User: The target is the probable chemoreceptor glutamine deamidase CheD from Chitinimonas.

Target sequence: MSFQIDIFLQPGEVYFGDRDTRIRTLLGSCIAITWWHPQRQIGAMCHYLLPQRPHGHPRGDGPLDGRYAEEAFQLTMRYIQAAGTLPADYQVKMFGGGQMLIAEGGKLPAVGERNIEFGKHWLAQHGFRLSREHLAGHGHRHIVFDVATGDVWVRFRPQQDELPPLPKS

Starting minibinder: MKLDFDLDNPEANQFLLKAIEYEQALASGGGIVHINPETGTIRVEARSEAETDKFLSIEEIKKNPGWKPIKN

Predicted structure:
Amino acid sequence: MSFQIDIFLQPGEVYFGDRDTRIRTLLGSCIAITWWHPQRQIGAMCHYLLPQRPHGHPRGDGPLDGRYAEEAFQLTMRYIQAAGTLPADYQVKMFGGGQMLIAEGGKLPAVGERNIEFGKHWLAQHGFRLSREHLAGHGHRHIVFDVATGDVWVRFRPQQDELPPLPKS
Amino acid sequence: MKLDFDLDNPEANQFLLKAIEYEQALASGGGIVHINPETGTIRVEARSEAETDKFLSIEEIKKNPGWKPIKN
């Protein structure tokens, strides 16, 4: 009988596991990134909400806050380094960024788009190659990262408004 | 407060974090989060019937046509 570790990852958390681990999360406008080492069957998932803290307002000596992409990535890099591995060793996938916030007044922030753009740029700058993605659209995603295989199972649920769905192209 | 694309405004940044955290809390049930940046309000519209926290095993997921594998 194999024992499985099943992690439900909350916003701002980063988890690093091995082949006995499955990491699940739910995504609206947030992003999850998976890092998978094929040879060692180890990997991580992060779940971030916004790209960065406001410029001019750094965290100082405070703990890293994984709700910000920049800091979630620093937390992930600590695990990668502690494992004695390199960015090029990992297959990287990206999920989320759905349009889930509805503005009742003023302009709708493009949070999902900002999160996607920042994440892709950061990965490229740090030697990671994004190989697969399931991003954007209107709706929620439920994902399950199986660290044994590197597969990420995705269920996309289209947004259901209180009004009839608009015809969208 | 005005949230018009200025994530470098600390109040706007915190407002969006709050809105997204509510969005996340509703994700299992499929709710909607409405924001009004002019009044600084967040209104949550939960689904009438929240889906249970019963998550499928990998074996059950593989049999379910609603799930797609994103493979290496």

Expert: All structures and binding outcomes here are computed predictions, with no experiment behind them.

User: Is the binder mutant L17K with E59L deleterious to binding?

Expert: Yes, it is predicted to be severely deleterious. L17, in the first helix, rests against target L49, L50, R67 and Y68, while E59, in the second, has no lasting contact. The mutant cannot be placed reliably. Burying lysine's charge is a plausible cause, though neither edit is tested alone.

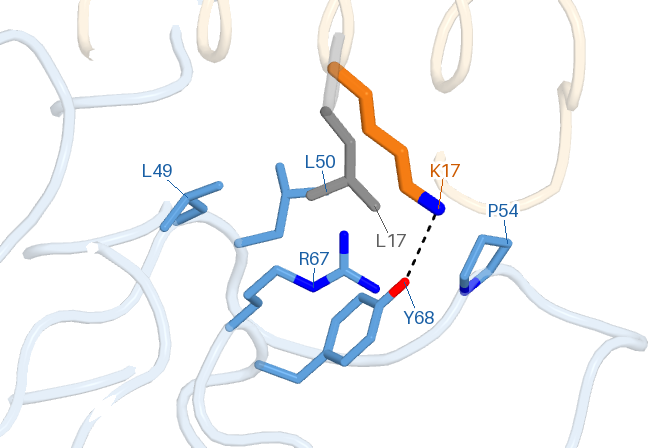
L17K beside target L49, L50, R67 and Y68, with the old side chain gray, the new orange and target residues blue. The close-ups each come from a single predicted structure, whose polar contacts are dashed; the text follows the consensus of the predictions, so the two can differ.

User: Is it true that A19Y with I58N would leave binding unaffected?

Expert: Yes, predicted binding is essentially unaffected, so the parent stays. In the first helix, A19 grazes target L101, whereas Y19 meets L108. In the second, N58 trades packing against target R22 for a hydrogen bond and touches F3. The binder shifts and loses contacts elsewhere, perhaps cancelling these gains.

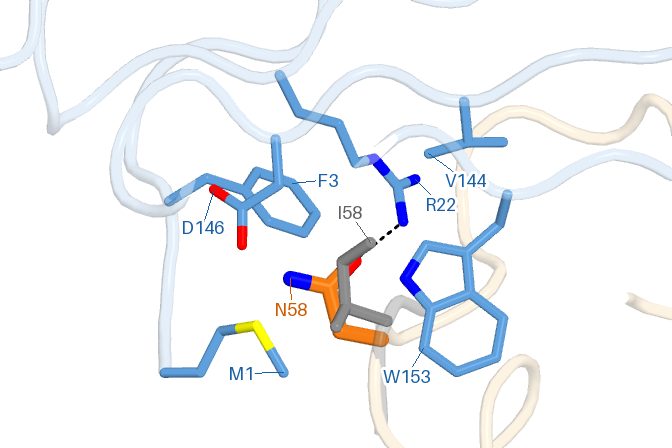
I58N near target F3, R22 and W153.

User: What happens to binding with I58L alone?

Expert: Predicted binding stays put, and the edit is set aside. Leucine leaves target R22 for D146 and W153, while binder E51 loses its salt bridge to target R157.

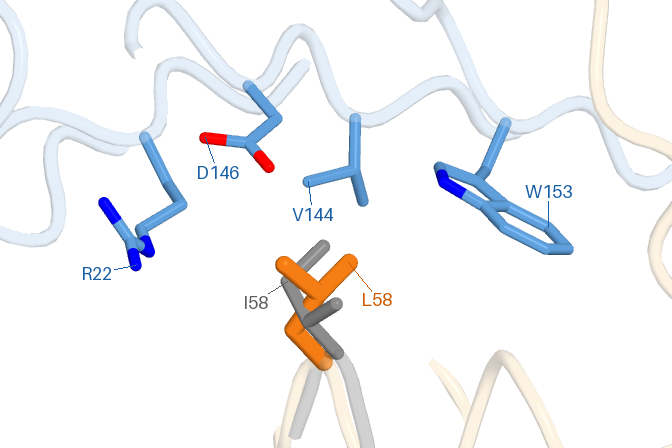
I58L with target R22, D146 and W153.

User: Does E38D favour binding or disfavour it?

Expert: Neither, by prediction, so the parent stands. This loop glutamate has no persistent contact, and the shorter aspartate only brushes target G105 and G106.

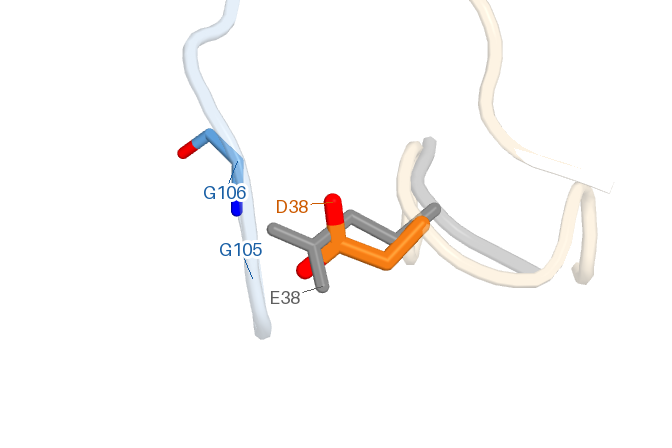
E38D beside target G105 and G106.

User: Is A27L deleterious?

Expert: No, it is predicted to be advantageous, and this mutant becomes the parent. The first-helix alanine touches only target L26, while leucine also reaches target L27, G28 and H140. The larger hydrophobic side chain probably fills space that alanine leaves empty.

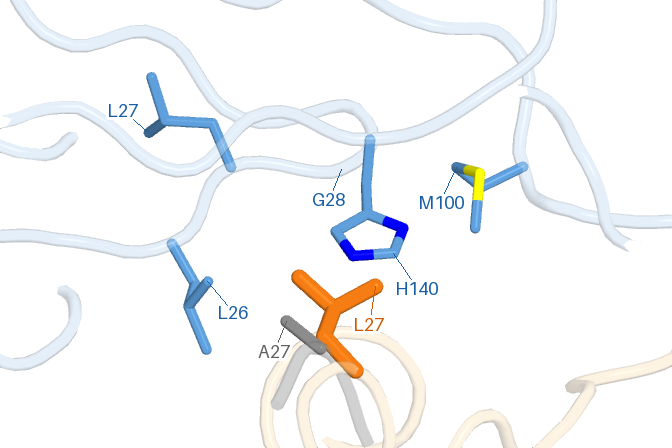
A27L among target L26, L27, G28 and H140.

User: Would L7F with H34Y leave binding unaffected?

Expert: No, predicted binding rises, and both edits join the parent. Loop residue L7 hardly reaches the target, whereas F7 nestles against its L50, P51, V111 and R114. In the first strand, Y34 keeps histidine's contact with target I102 and exchanges L166 for E104. Phenylalanine seems suited to its largely nonpolar patch, but either edit could be responsible.

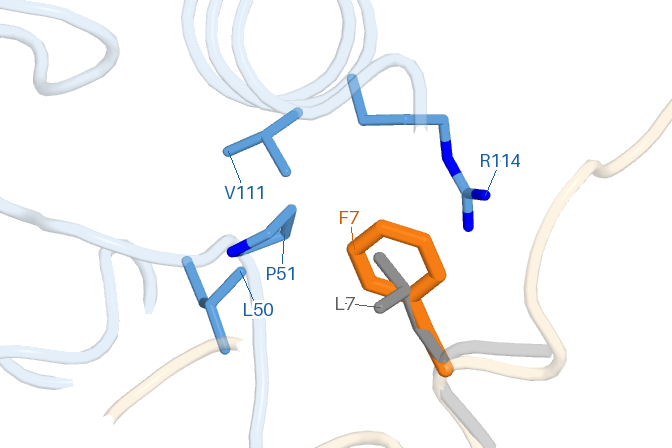
L7F with target L50, P51, V111 and R114.

User: Suppose F5M and N36D go in. What happens?

Expert: Computed binding holds level, and neither is kept. Loop residue 5 touches target P109 either way, and first-strand residue 36 moves from target G105 to E104.

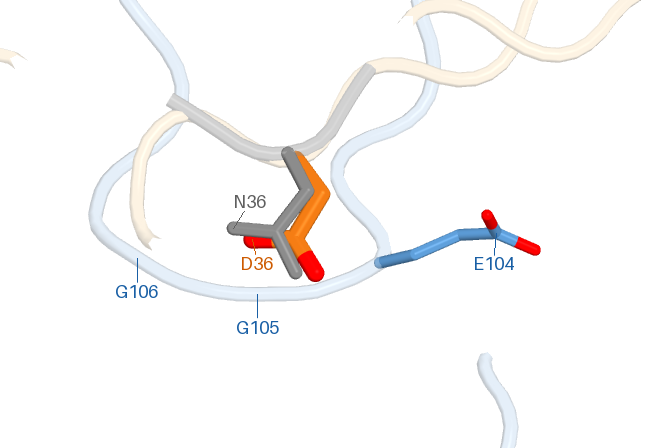
N36D near target E104, G105 and G106.

User: Does I58Q favour binding or disfavour it?

Expert: It disfavours predicted binding. Glutamine replaces packing against target R22 with a hydrogen bond and touches F3, while binder L56 switches its backbone bond from target R24 to R22. Asparagine makes similar contacts without a penalty, albeit alongside A19Y in an earlier parent, so the contacts do not readily explain the drop.

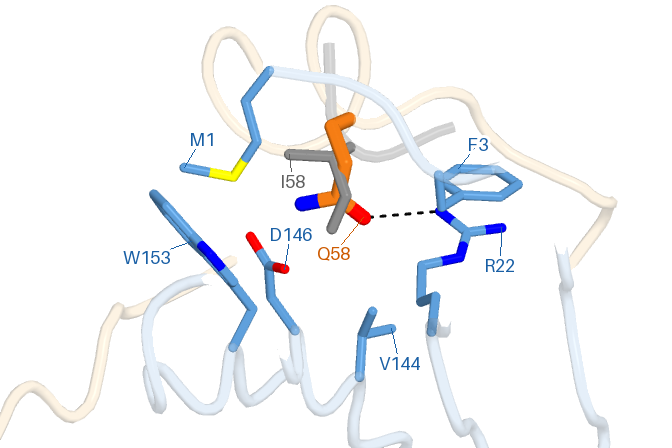
I58Q near target F3, R22 and W153.

User: Is I58L with W67Y deleterious?

Expert: No, the pair improves predicted binding and is carried forward. L58 retains target R22 and adds D146 and W153. In the loop, Y67 gives up tryptophan's contacts with target I143 and V144, keeps W153, V154 and R155, and hydrogen-bonds to H142. Since I58L alone is neutral in an earlier parent, the gain may come from tyrosine or from the combination.

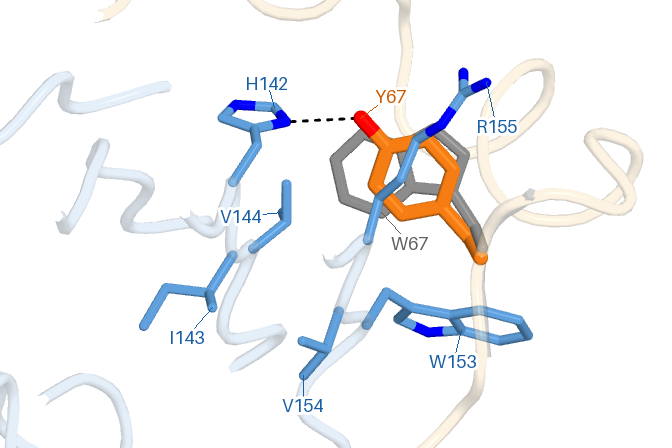
W67Y with target H142, W153, V154 and R155.

User: Is it true that Y34Q with E49I leaves binding unchanged?

Expert: No, predicted binding drops. Q34 touches target I102 and E104 as tyrosine does, and loop position 49 has no stable contact either way. Binder R43 loses its salt bridge to target E104. That or the missing aromatic ring may matter, but E49I cannot be excluded.

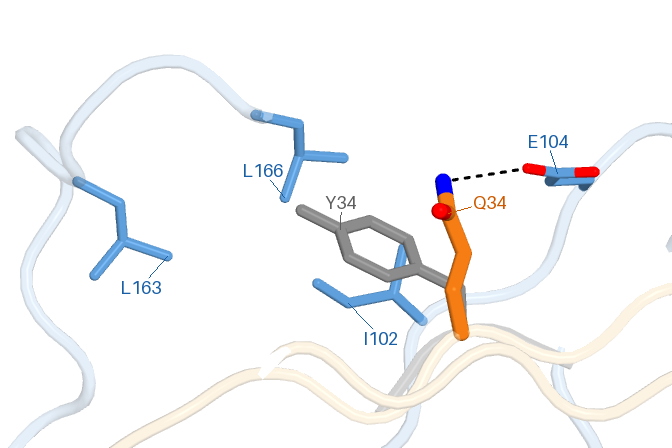
Y34Q beside target I102 and E104.

User: What happens with Q24F and K54L?

Expert: Predicted binding decreases sharply. Q24, in the first helix, touches target P11 and hydrogen-bonds to H47 and the L26 backbone. Phenylalanine's ring cannot make those bonds and meets target M100 instead. Loop residue 54 moves from target F8 to L26 and H142. The binder shifts and its F7 loses much of its packing, possibly because a polar anchor is gone, though both edits could contribute.

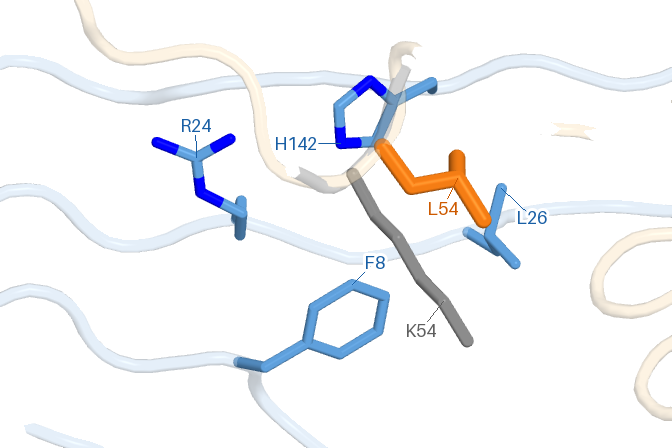
K54L among target F8, R24, L26 and H142.

User: Do F7L and R47L together favour binding or disfavour it?

Expert: They strongly disfavour it in the prediction. F7 lies against target L50, P109, V111 and R114, whereas leucine only skims the surface. Loop position 47 holds no regular contact before or after, which points to the lost ring without proving it responsible.

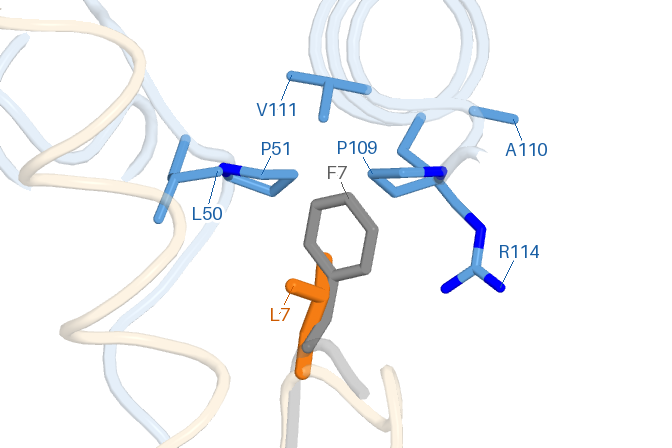
F7L with target L50, P109, V111 and R114.

User: Is K68Q deleterious?

Expert: No, it is predicted to be neutral and is not kept. This third-strand residue preserves its backbone pairing with target V154, and a new hydrogen bond to H134 brings no evident benefit.

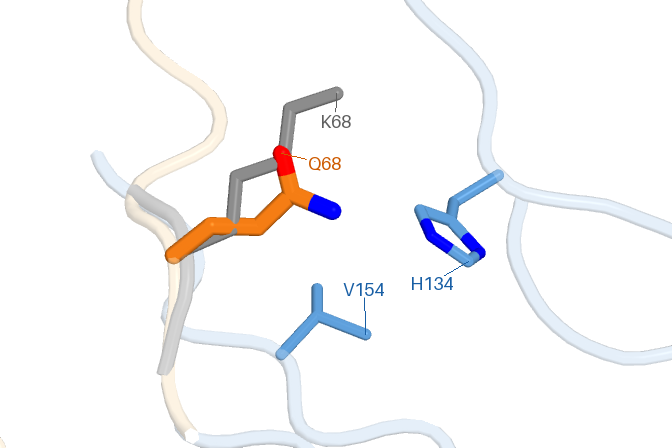
K68Q beside target H134 and V154.

User: Would binding be unaffected by G66E with P69Y?

Expert: No, it is expected to fall. Loop residue G66 scarcely contacts the target, while E66 meets its R155 and forms a salt bridge with R157. In the third strand, Y69 keeps proline's contact with target W153 and hydrogen-bonds to D151, but binder K71 loses its salt bridge to that aspartate. Replacing glycine and proline may also disturb the backbone's preferred shape.

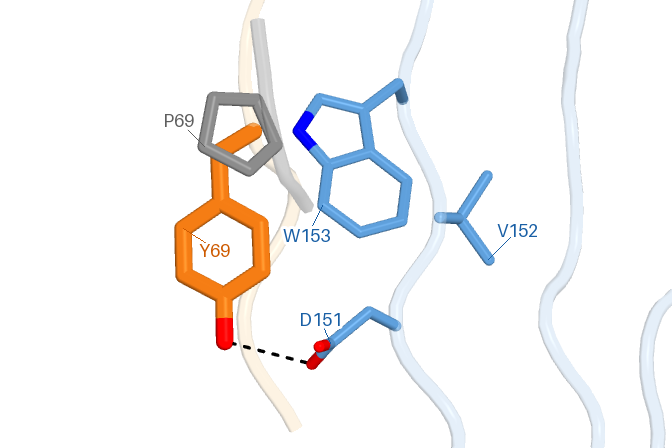
P69Y near target D151, V152 and W153.

User: If I32R and I35L are introduced, what happens?

Expert: Modelled binding stays put, as does the parent. Both sit in the first strand. R32 keeps target I102 and L163, adding Q159 and a hydrogen bond to the Q160 backbone. L35 swaps target P109 for L108 but preserves backbone pairing with I102 and E104, which may explain the tolerance.

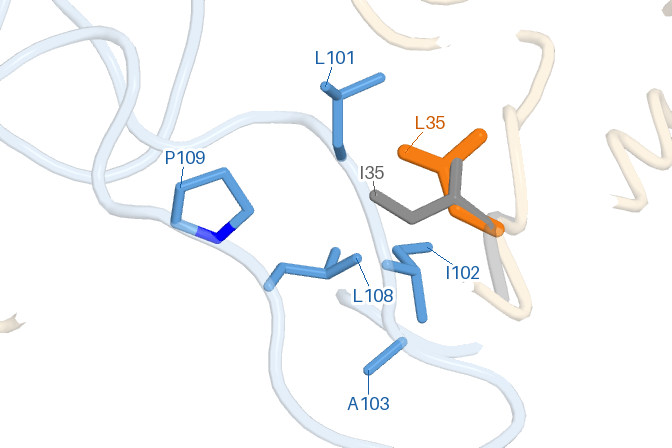
I35L with target L101, I102, L108 and P109.

User: Does Q24R with V33M favour binding or disfavour it?

Expert: It heavily disfavours predicted binding. Arginine hydrogen-bonds to target Q10 and the L9 backbone, in place of glutamine's bonds to H47 and L26. First-strand M33 keeps valine's contacts with target L101 and I102. Both mutants that replace Q24 suffer badly, suggesting that its particular bonds matter, although each carries a second edit.

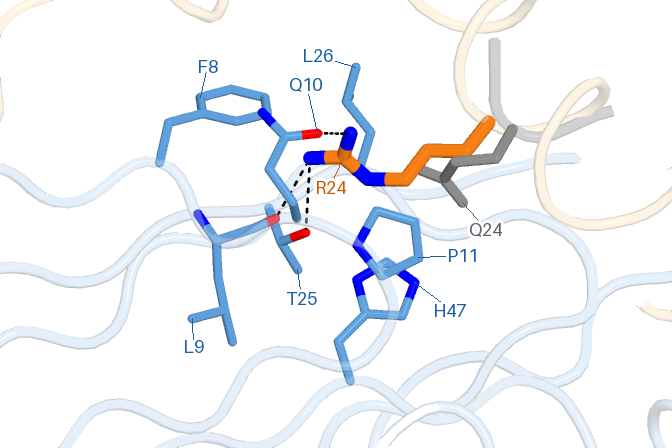
Q24R among target L9, Q10, L26 and H47.

User: Is I35L with E51D deleterious?

Expert: No, it is computed to be neutral, and the parent stays. L35 again trades target P109 for L108. At loop position 51, the shorter aspartate loses packing against target R157 but keeps the salt bridge.

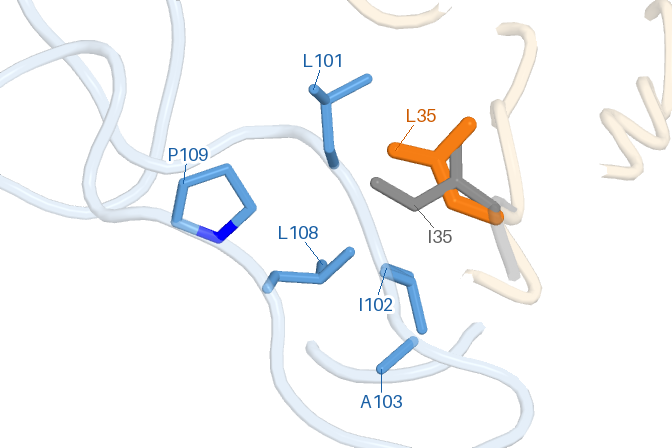
I35L beside target L101, L108 and P109.

User: Which design is best overall?

Expert: The one carrying L7F, A27L, H34Y, I58L and W67Y. Its predicted binding is far better than the starting design's, and its interface is modelled with confidence.

Final sequence: MKLDFDFDNPEANQFLLKAIEYEQALLSGGGIVYINPETGTIRVEARSEAETDKFLSLEEIKKNPGYKPIKN

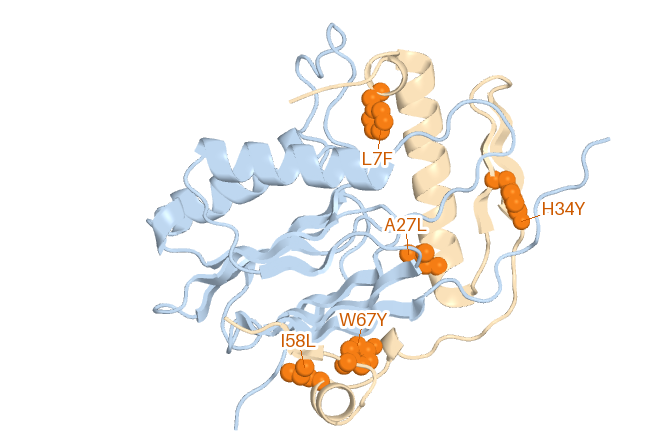
The final complex, with the target pale blue, the binder pale orange and side chains that differ from the start as orange spheres.

User: What does this target want from a binder?

Expert: The predictions favour hydrophobic side chains at binder positions 7, 16, 17 and 20, covering the patch around target L49, L50 and V111, with phenylalanine apparently preferred at 7. Leucine at binder position 27 is the only gain traced to a single edit. Nearby, polar groups appear to position the helix: binder Q24 bonds to target H47 and L26, binder E23 to target S29, and binder E21 to target R67.

Two binder strands pair with the target's backbone, through residues 33 and 35 at target I102 and E104, and residues 68 and 70 at target V154 and V152. Around them, the favoured design has tyrosines at 34 and 67, leucine at 58, and an acid at 51 facing target R157.

The predictions argue against glutamine at 58 and, less certainly because the edits come in pairs, against lysine at 17, replacing Q24, removing the rings at 7 or 34, or changing G66 and P69 together. Extra hydrogen bonds often bring no predicted gain, so the better prospect is to fill nonpolar space while preserving the existing polar anchors.